# Side-chain changes in a minibinder against a Caballeronia transport-associated protein

The starting design was a 90-residue helical minibinder that lay against a transport-associated protein from Caballeronia through its first and fourth helices.

Target sequence: MKTPLTLTAVAATVSLCFAVSGYAQPASEGSTAAASVPSARELRHPSQEDKVLIRTVRRRLARTPGLDPANISVLAHNGVVVLTGSVVSQEQSTLAVSAASQVSNVRNVVDKMTIRAPM

Starting binder sequence: SNKLRDQALDILEEIQYVIFEDEKEELSKKQLRKIYKLFKKLEKVFEKIKSEFSKEAPEVFEELGKLVKKGDKSKRKVASLVNQLYYFLL

A model of the two together, with the target as the first chain:
């Protein structure tokens, strides 16, 4: 007794692949405008709201299962969170960006982390 | 006390900004002097609250002090200890 219901899931995955091929990079209109990296000068003088946001993101990172935030530094300006420092794998950076993006009042996350193998 | 913890967190955040004010892997002599001055301010605040923590936080604080006092240029080592201490205070 075979159920062919799994074939419907294949159609959904094809739709995801379609966004990659053949197009000139569609500008992610919101991402381009919202993805502006704050300048060093802007980051140097955080507002009180920026400080609250930094601490909220750091708490979220500390509570994220499987994430080691010890080498991740968090900066913020006007709702844009910048993650810098290093992680041991791409999986760690993806997890950190996802966790930071879920915090309220985060408008965008800029990933500036580098990957450094543990020794 | 929450007020002293907030003061310590503010100082740690200032040290973090000094560490990452440029993109070089090593801390400059200028950055090291700024970090040393901020560490001395942090030391005064941390001494007042260190009894509130288990041994790990004072141990991390001591390791940070060793690096800062010898002028260790490793941005990564200094930033790692700053982050660890930050999470004890948070």
């Amino acid at each position: 007794m075979k159920t062919p219901l799994t074939l419907t899931a294949v159609a959904a995955t094809v739709s995801l692949c379609f966004a990659v091929s053949g197009y000139a990079q569609p500008a992610s209109e919101g991402s381009t405008a919202a993805a502006s990296v704050p300048s060093a000068r802007e980051l140097r003088h955080p507002s009180q709201e920026d400080k609250v946001l930094i601490r909220t993101v750091r708490r979220r990172l500390a509570r994220t299962p499987g994430l080691d935030p010890a080498n991740i530094s968090v900066l913020a300006h006007n709702g844009v969170v910048v993650l810098t420092g290093s992680v041991v794998s791409q999986e760690q950076s993806t997890l950190a960006v996802s966790a930071a993006s879920q915090v309220s009042n985060v408008r965008n996350v800029v990933d500036k982390m580098t990957i450094r193998a543990p020794m | 006390s929450n007020k002293l913890r907030d003061q310590a967190l503010d100082i740690l955040e200032e040290i973090q900004y000094v560490i990452f004010e440029d993109e070089k892997e090593e801390l400059s002599k200028k950055q090291l002097r700024k970090i040393y001055k901020l560490f001395k301010k942090l030391e005064k605040v941390f001494e007042k609250i260190k009894s509130e923590f288990s041994k790990e936080a004072p141990e991390v604080f001591e390791e940070l002090g060793k690096l800062v006092k010898k002028g260790d240029k490793s941005k990564r080592k200094v930033a790692s200890l700053v982050n660890q201490l930050y999470y004890f205070l948070l």

From helix 1, Asp6, Asp10 and Glu13 formed salt bridges with target Arg55, against which Leu9 packed. Binder Gln16 and Asn83 hydrogen-bonded to target Arg58 and to strand backbone, while the binder's Tyr86, Tyr87 and Leu90 lay against the same arginine.

Nothing was tested at the bench, so all structures and effects on binding are computed predictions. Each variant was made from, and compared with, the baseline, meaning the best design up to that point. All changes were in the binder.

## Glutamine 84 to isoleucine

The modelled interface was essentially unchanged. Both side chains only grazed target Ala70 from helix 4, so the added hydrophobic surface probably had little to cover.

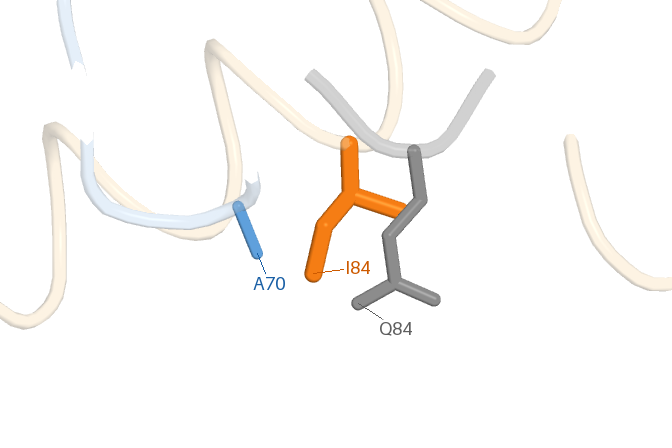
Glutamine 84 to isoleucine beside target Ala70, with the old side chain gray, the new one orange and target residues blue. Each close-up shows one of several predicted models, with close polar atoms joined by dashes; the discussion ignores those that don't recur across predictions.

## Arginine 76 to leucine

This variant was expected to bind about as well as the baseline. In helix 4, leucine removed a positive charge near target Arg116 and packed against that residue and Gly85. Binder Gln16, however, lost its contacts with target Val74 and Leu75, possibly offsetting any benefit.

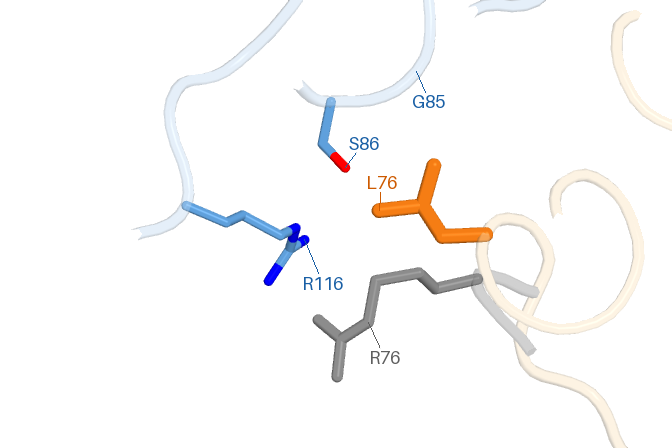
Arginine 76 to leucine, with target Gly85, Ser86 and Arg116.

## Leucine 9 to valine and tyrosine 87 to phenylalanine

The modelled interface deteriorated sharply. The shorter Val9 still touched target Arg55, but binder Asp6 lost its salt bridge there. Phe87 kept tyrosine's packing but, lacking the hydroxyl, lost the hydrogen bond to target Arg58. Either change could have been responsible.

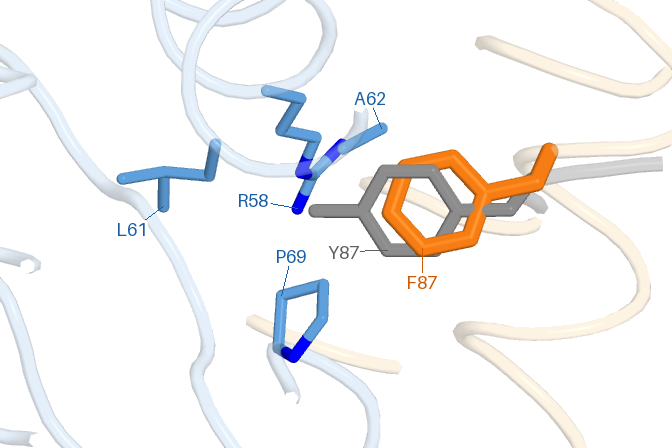
Tyrosine 87 to phenylalanine, with target Arg58, Leu61, Ala62 and Pro69.

## Aspartate 10 to alanine and glutamate 13 to glutamine

Predicted binding held level. Both helix 1 positions gave up salt bridges to target Arg55. Ala10 made no steady contact, but Gln13 packed against target Ile54 and took over binder Gln16's hydrogen bond to the backbone of target Val74, which may have compensated.

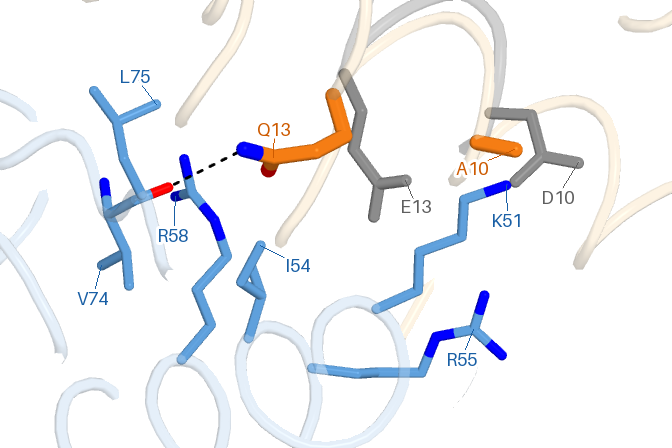
Aspartate 10 to alanine and glutamate 13 to glutamine, with target Lys51, Ile54, Arg55, Arg58, Val74 and Leu75.

## Aspartate 6 to alanine and tyrosine 17 to tryptophan

A weaker binder was predicted. Ala6 could not keep the salt bridge to target Arg55, and Trp17 touched target Pro46 in place of Leu43 and Arg44. The larger ring may have fitted poorly, although its effect could not be separated from the lost charge.

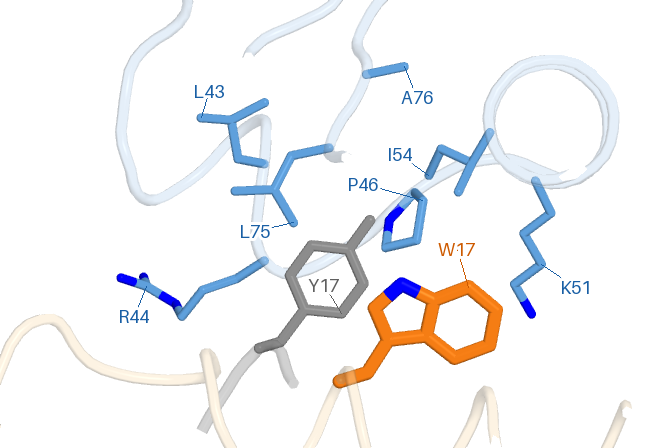
Tyrosine 17 to tryptophan, with target residues including Leu43, Arg44 and Pro46.

## Leucine 90 to proline

This change was expected to weaken binding greatly. The terminal leucine had rested against target Arg55, Arg58 and Arg59, whereas proline made no steady contact. Arginine has a hydrocarbon stem beneath its charged tip, and leucine's reach probably let it cover those stems.

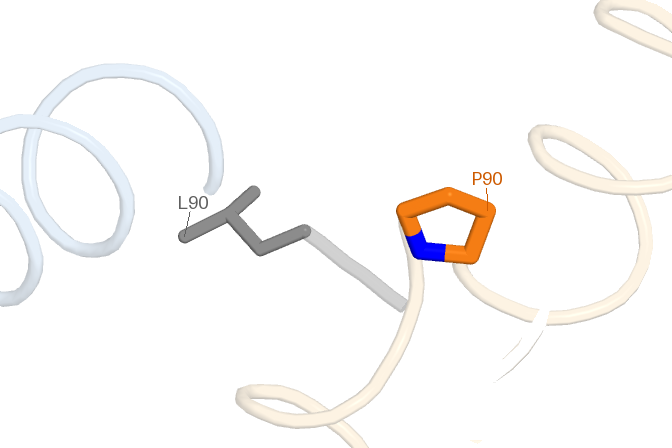
Leucine 90 to proline, with the old binder laid onto the new pose.

## Tyrosine 17 to phenylalanine and phenylalanine 20 to tyrosine

The modelled interface improved, and this variant became the baseline. Both helix 1 rings kept their partners and extended their packing. Phe17 added target Ala40 to Leu43 and Arg44, while Tyr20 added target Gly85 to Ser73 and Thr84. Each ring plausibly suited its patch better, but neither change was isolated.

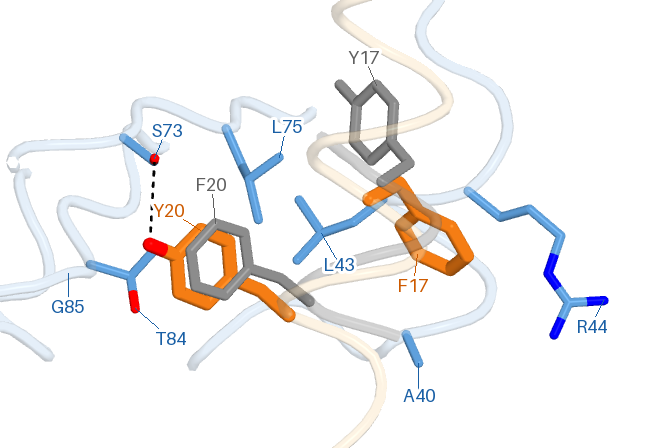
Tyrosine 17 to phenylalanine and phenylalanine 20 to tyrosine, with target residues including Ala40, Leu43, Arg44, Ser73, Thr84 and Gly85.

## Leucine 9 to glutamate and tyrosine 20 to arginine

The pair was expected to make a much weaker binder. Glu9 gained salt bridges to target Arg55 and Arg58, but binder Glu13 lost its bridge to the former and Asn83 its hydrogen bond to the latter. Arg20 touched only target Leu75, leaving the patch that tyrosine had covered.

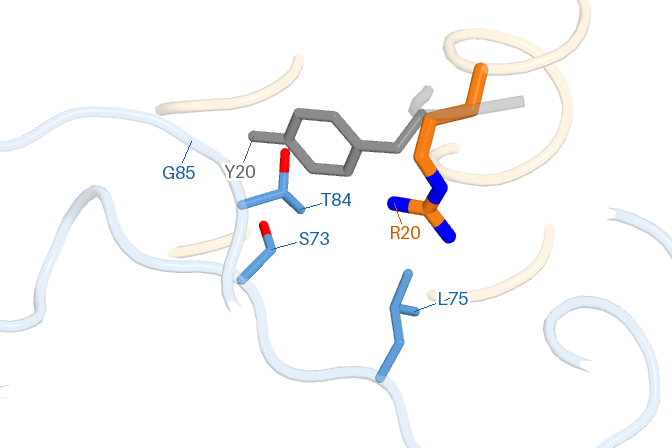
Tyrosine 20 to arginine, with target Ser73, Leu75, Thr84 and Gly85.

## Glutamate 13 to asparagine and tyrosine 86 to glutamine

Here the modelled interface deteriorated severely and the binder shifted. Asn13 traded the salt bridge with target Arg55 for a hydrogen bond to Arg58, which Gln86 still touched. Glutamine had been tolerated at position 13 in an earlier pair, so asparagine's shorter reach or the missing ring at 86 seemed likelier causes than charge alone.

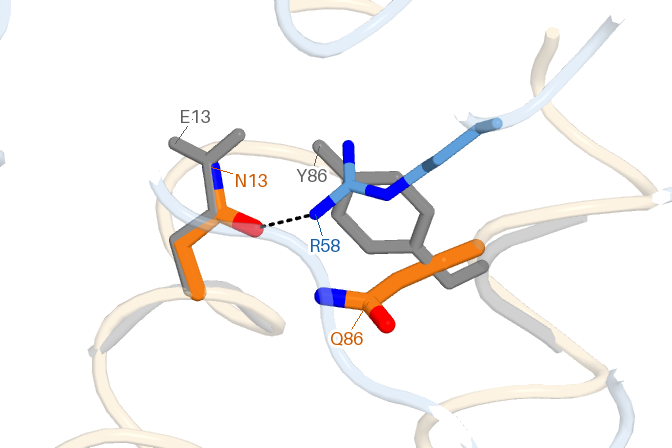
Glutamate 13 to asparagine and tyrosine 86 to glutamine beside target Arg58, with the old binder laid onto the new pose.

## Leucine 9 to phenylalanine and glutamine 16 to asparagine

Predicted binding fell steeply. Gln16 had bridged target Arg58 and the strand from Ser73 to Leu75, but the shorter asparagine bonded only to Ser73. Phe9 still packed on target Arg55, while binder Leu90 no longer did. Both changes may have contributed.

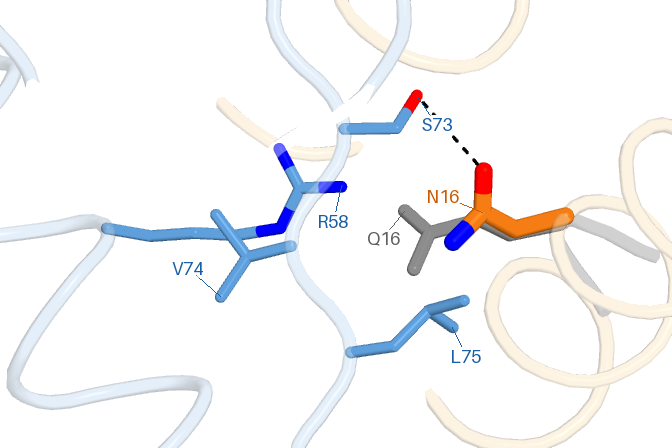
Glutamine 16 to asparagine, with target Arg58, Ser73, Val74 and Leu75.

## Leucine 9 to glutamate

On its own, this change gave a far weaker predicted binder. Glu9 added a salt bridge to target Arg55, but binder Asp6 lost its own, and Phe17 left target Ala40 and Leu43. Leucine's hydrophobic fit apparently mattered more than another acid beside an arginine that already had several.

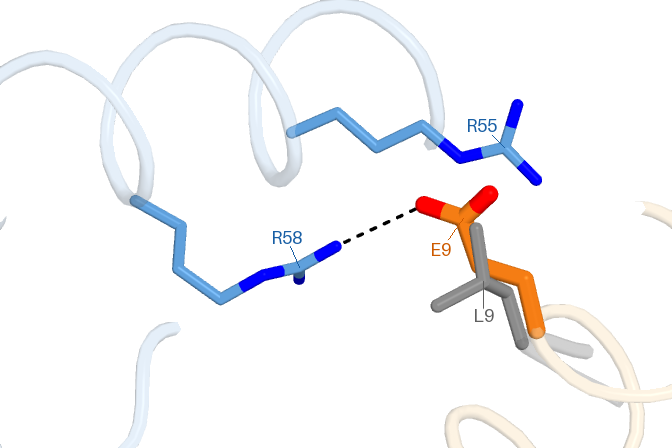
Leucine 9 to glutamate, with target Arg55 and Arg58.

## Arginine 76 to phenylalanine

This variant was expected to be a stronger binder and became the baseline. Arg76 had lain against the like-charged target Arg116, whereas phenylalanine packed on both Arg116 and Asn71 without that repulsion. Leucine had brought no gain on the earlier baseline, suggesting that the flat ring mattered beyond removing the charge.

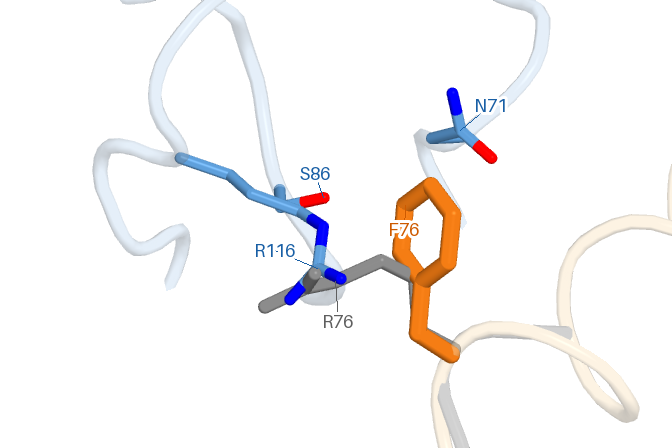
Arginine 76 to phenylalanine, with target Asn71, Ser86 and Arg116.

## Aspartate 6 to glutamate and tyrosine 87 to aspartate

The modelled interface deteriorated substantially. Glu6 preserved the salt bridge to target Arg55. Asp87 formed one with target Arg58 but gave up tyrosine's packing there and on Ala62, and binder Gln16 and Asn83 lost their hydrogen bonds to that arginine. Position 87 was the likelier cause, although it was not isolated.

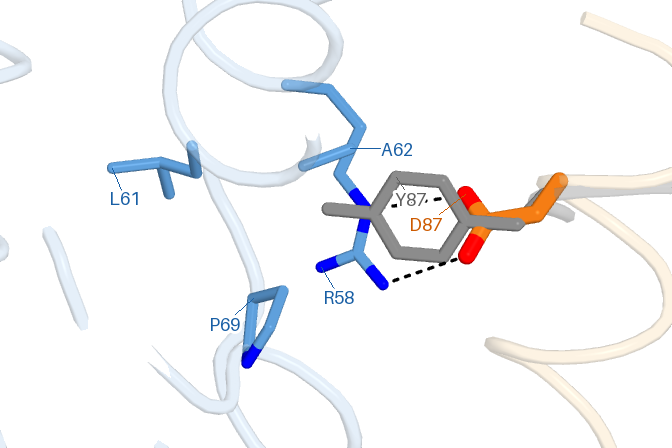
Tyrosine 87 to aspartate, with target Arg58, Leu61, Ala62 and Pro69.

## Isoleucine 19 to alanine and aspartate 72 to valine

A much weaker binder was predicted. Neither position, one in helix 1 and one in a loop, steadily touched the target before or after. Contacts did not explain the result, though the binder's own fold may have been disturbed.

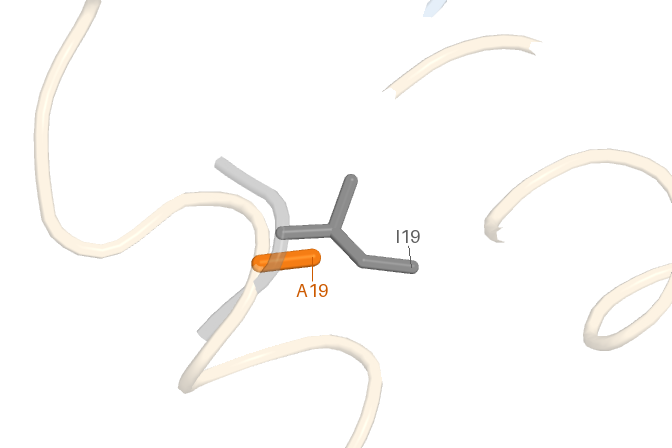
Isoleucine 19 to alanine, with no target residue close enough to draw.

## Aspartate 10 to glutamate and leucine 90 to isoleucine

These changes were expected to weaken binding considerably. Asp10 had salt-bridged target Lys51 and Arg55, whereas Glu10 only brushed Arg55. Ile90 kept target Arg58 and Arg59 but lost Arg55, and binder Phe17 left its patch. Since the chemistry was conserved, side-chain shape probably mattered at one or both positions.

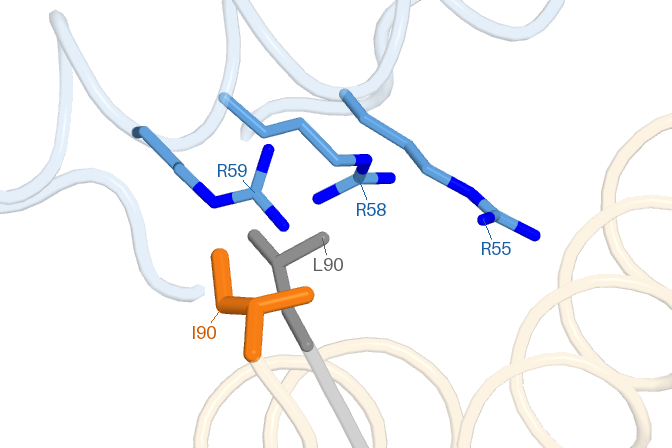
Leucine 90 to isoleucine, with target Arg55, Arg58 and Arg59.

## Asparagine 83 to serine

The modelled interface suffered a large decline. In helix 4, serine kept hydrogen bonds to target Arg58 and the Ala70 backbone, but lost the bond to the Ile72 backbone and the packing on Ala70. The small hydroxyl apparently could not span all of the amide's partners.

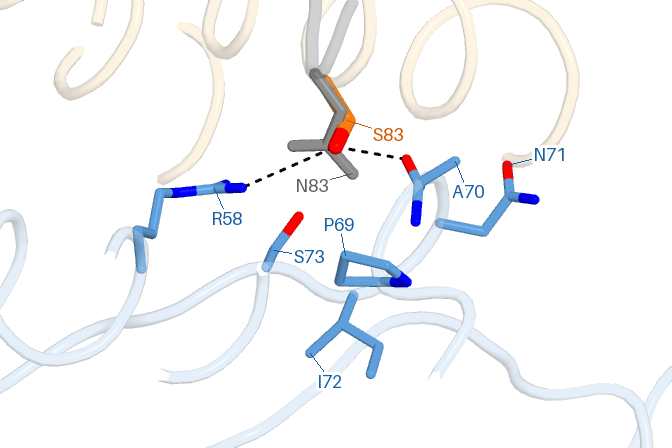
Asparagine 83 to serine, with target residues including Arg58, Ala70 and Ile72.

## Leucine 9 to tyrosine and asparagine 83 to tyrosine

This variant was expected to bind far more weakly. It could not be placed reliably on the target, so its contacts were unknown. Bulky rings may not have fitted where leucine had met target Arg55 or where asparagine had bonded to target backbone.

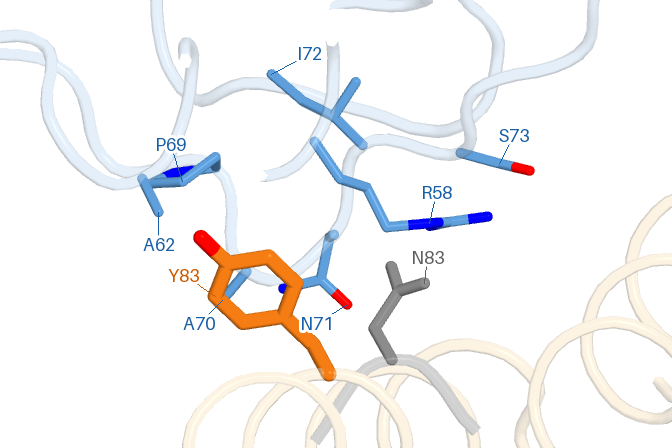
Asparagine 83 to tyrosine, with target residues including Arg58, Ala70 and Ile72.

## Lysine 70 to alanine

Predicted binding stayed about the same, and the change was not kept. This helix 3 position made no steady target contact with either side chain.

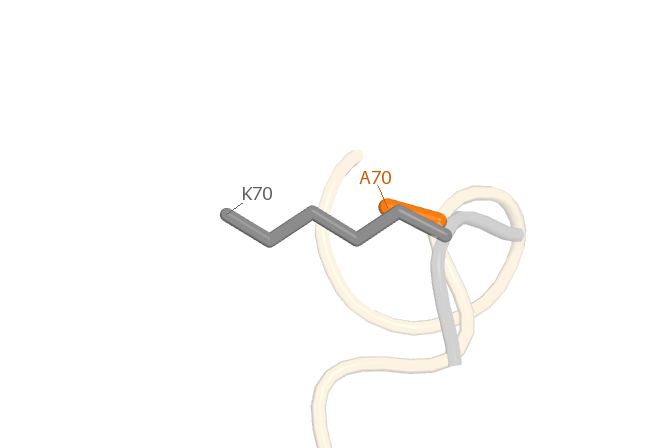
Lysine 70 to alanine, with no target residue close enough to draw.

## The resulting design

The best design carried three changes: tyrosine 17 to phenylalanine, phenylalanine 20 to tyrosine and arginine 76 to phenylalanine. It was expected to be a much stronger binder than the start, and its interface was modelled with confidence.

Final binder sequence: SNKLRDQALDILEEIQFVIYEDEKEELSKKQLRKIYKLFKKLEKVFEKIKSEFSKEAPEVFEELGKLVKKGDKSKFKVASLVNQLYYFLL

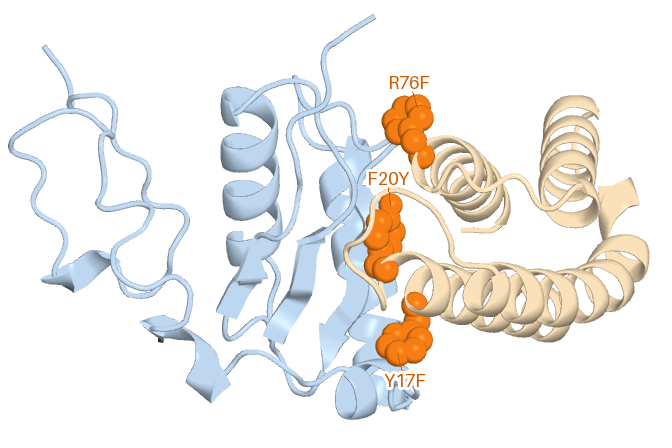
The final complex, with the target pale blue, the binder pale orange and the changed side chains as orange spheres.

## What the predictions favor

The predictions favored hydrophobic cover for the target's arginines: leucine at binder positions 9 and 90 around Arg55, and phenylalanine at 76 against Arg116. Tyrosines at 86 and 87 covered target Arg58, although they were only changed in pairs with other positions. Binder Phe17 and Tyr20 together suited the target patches around Leu43 and Thr84.

The polar core called for amides with enough reach to link target Arg58 to strand backbone, clearly for binder Asn83 and probably for Gln16. Acids at binder positions 6, 10 and 13 complemented target Arg55, though the last two could be replaced together without predicted loss.

The predictions argued against trading packing for an extra salt bridge, shortening the amides, or placing proline at position 90. They also cautioned against assuming that similar side chains are interchangeable, or that positions without target contacts are free to change.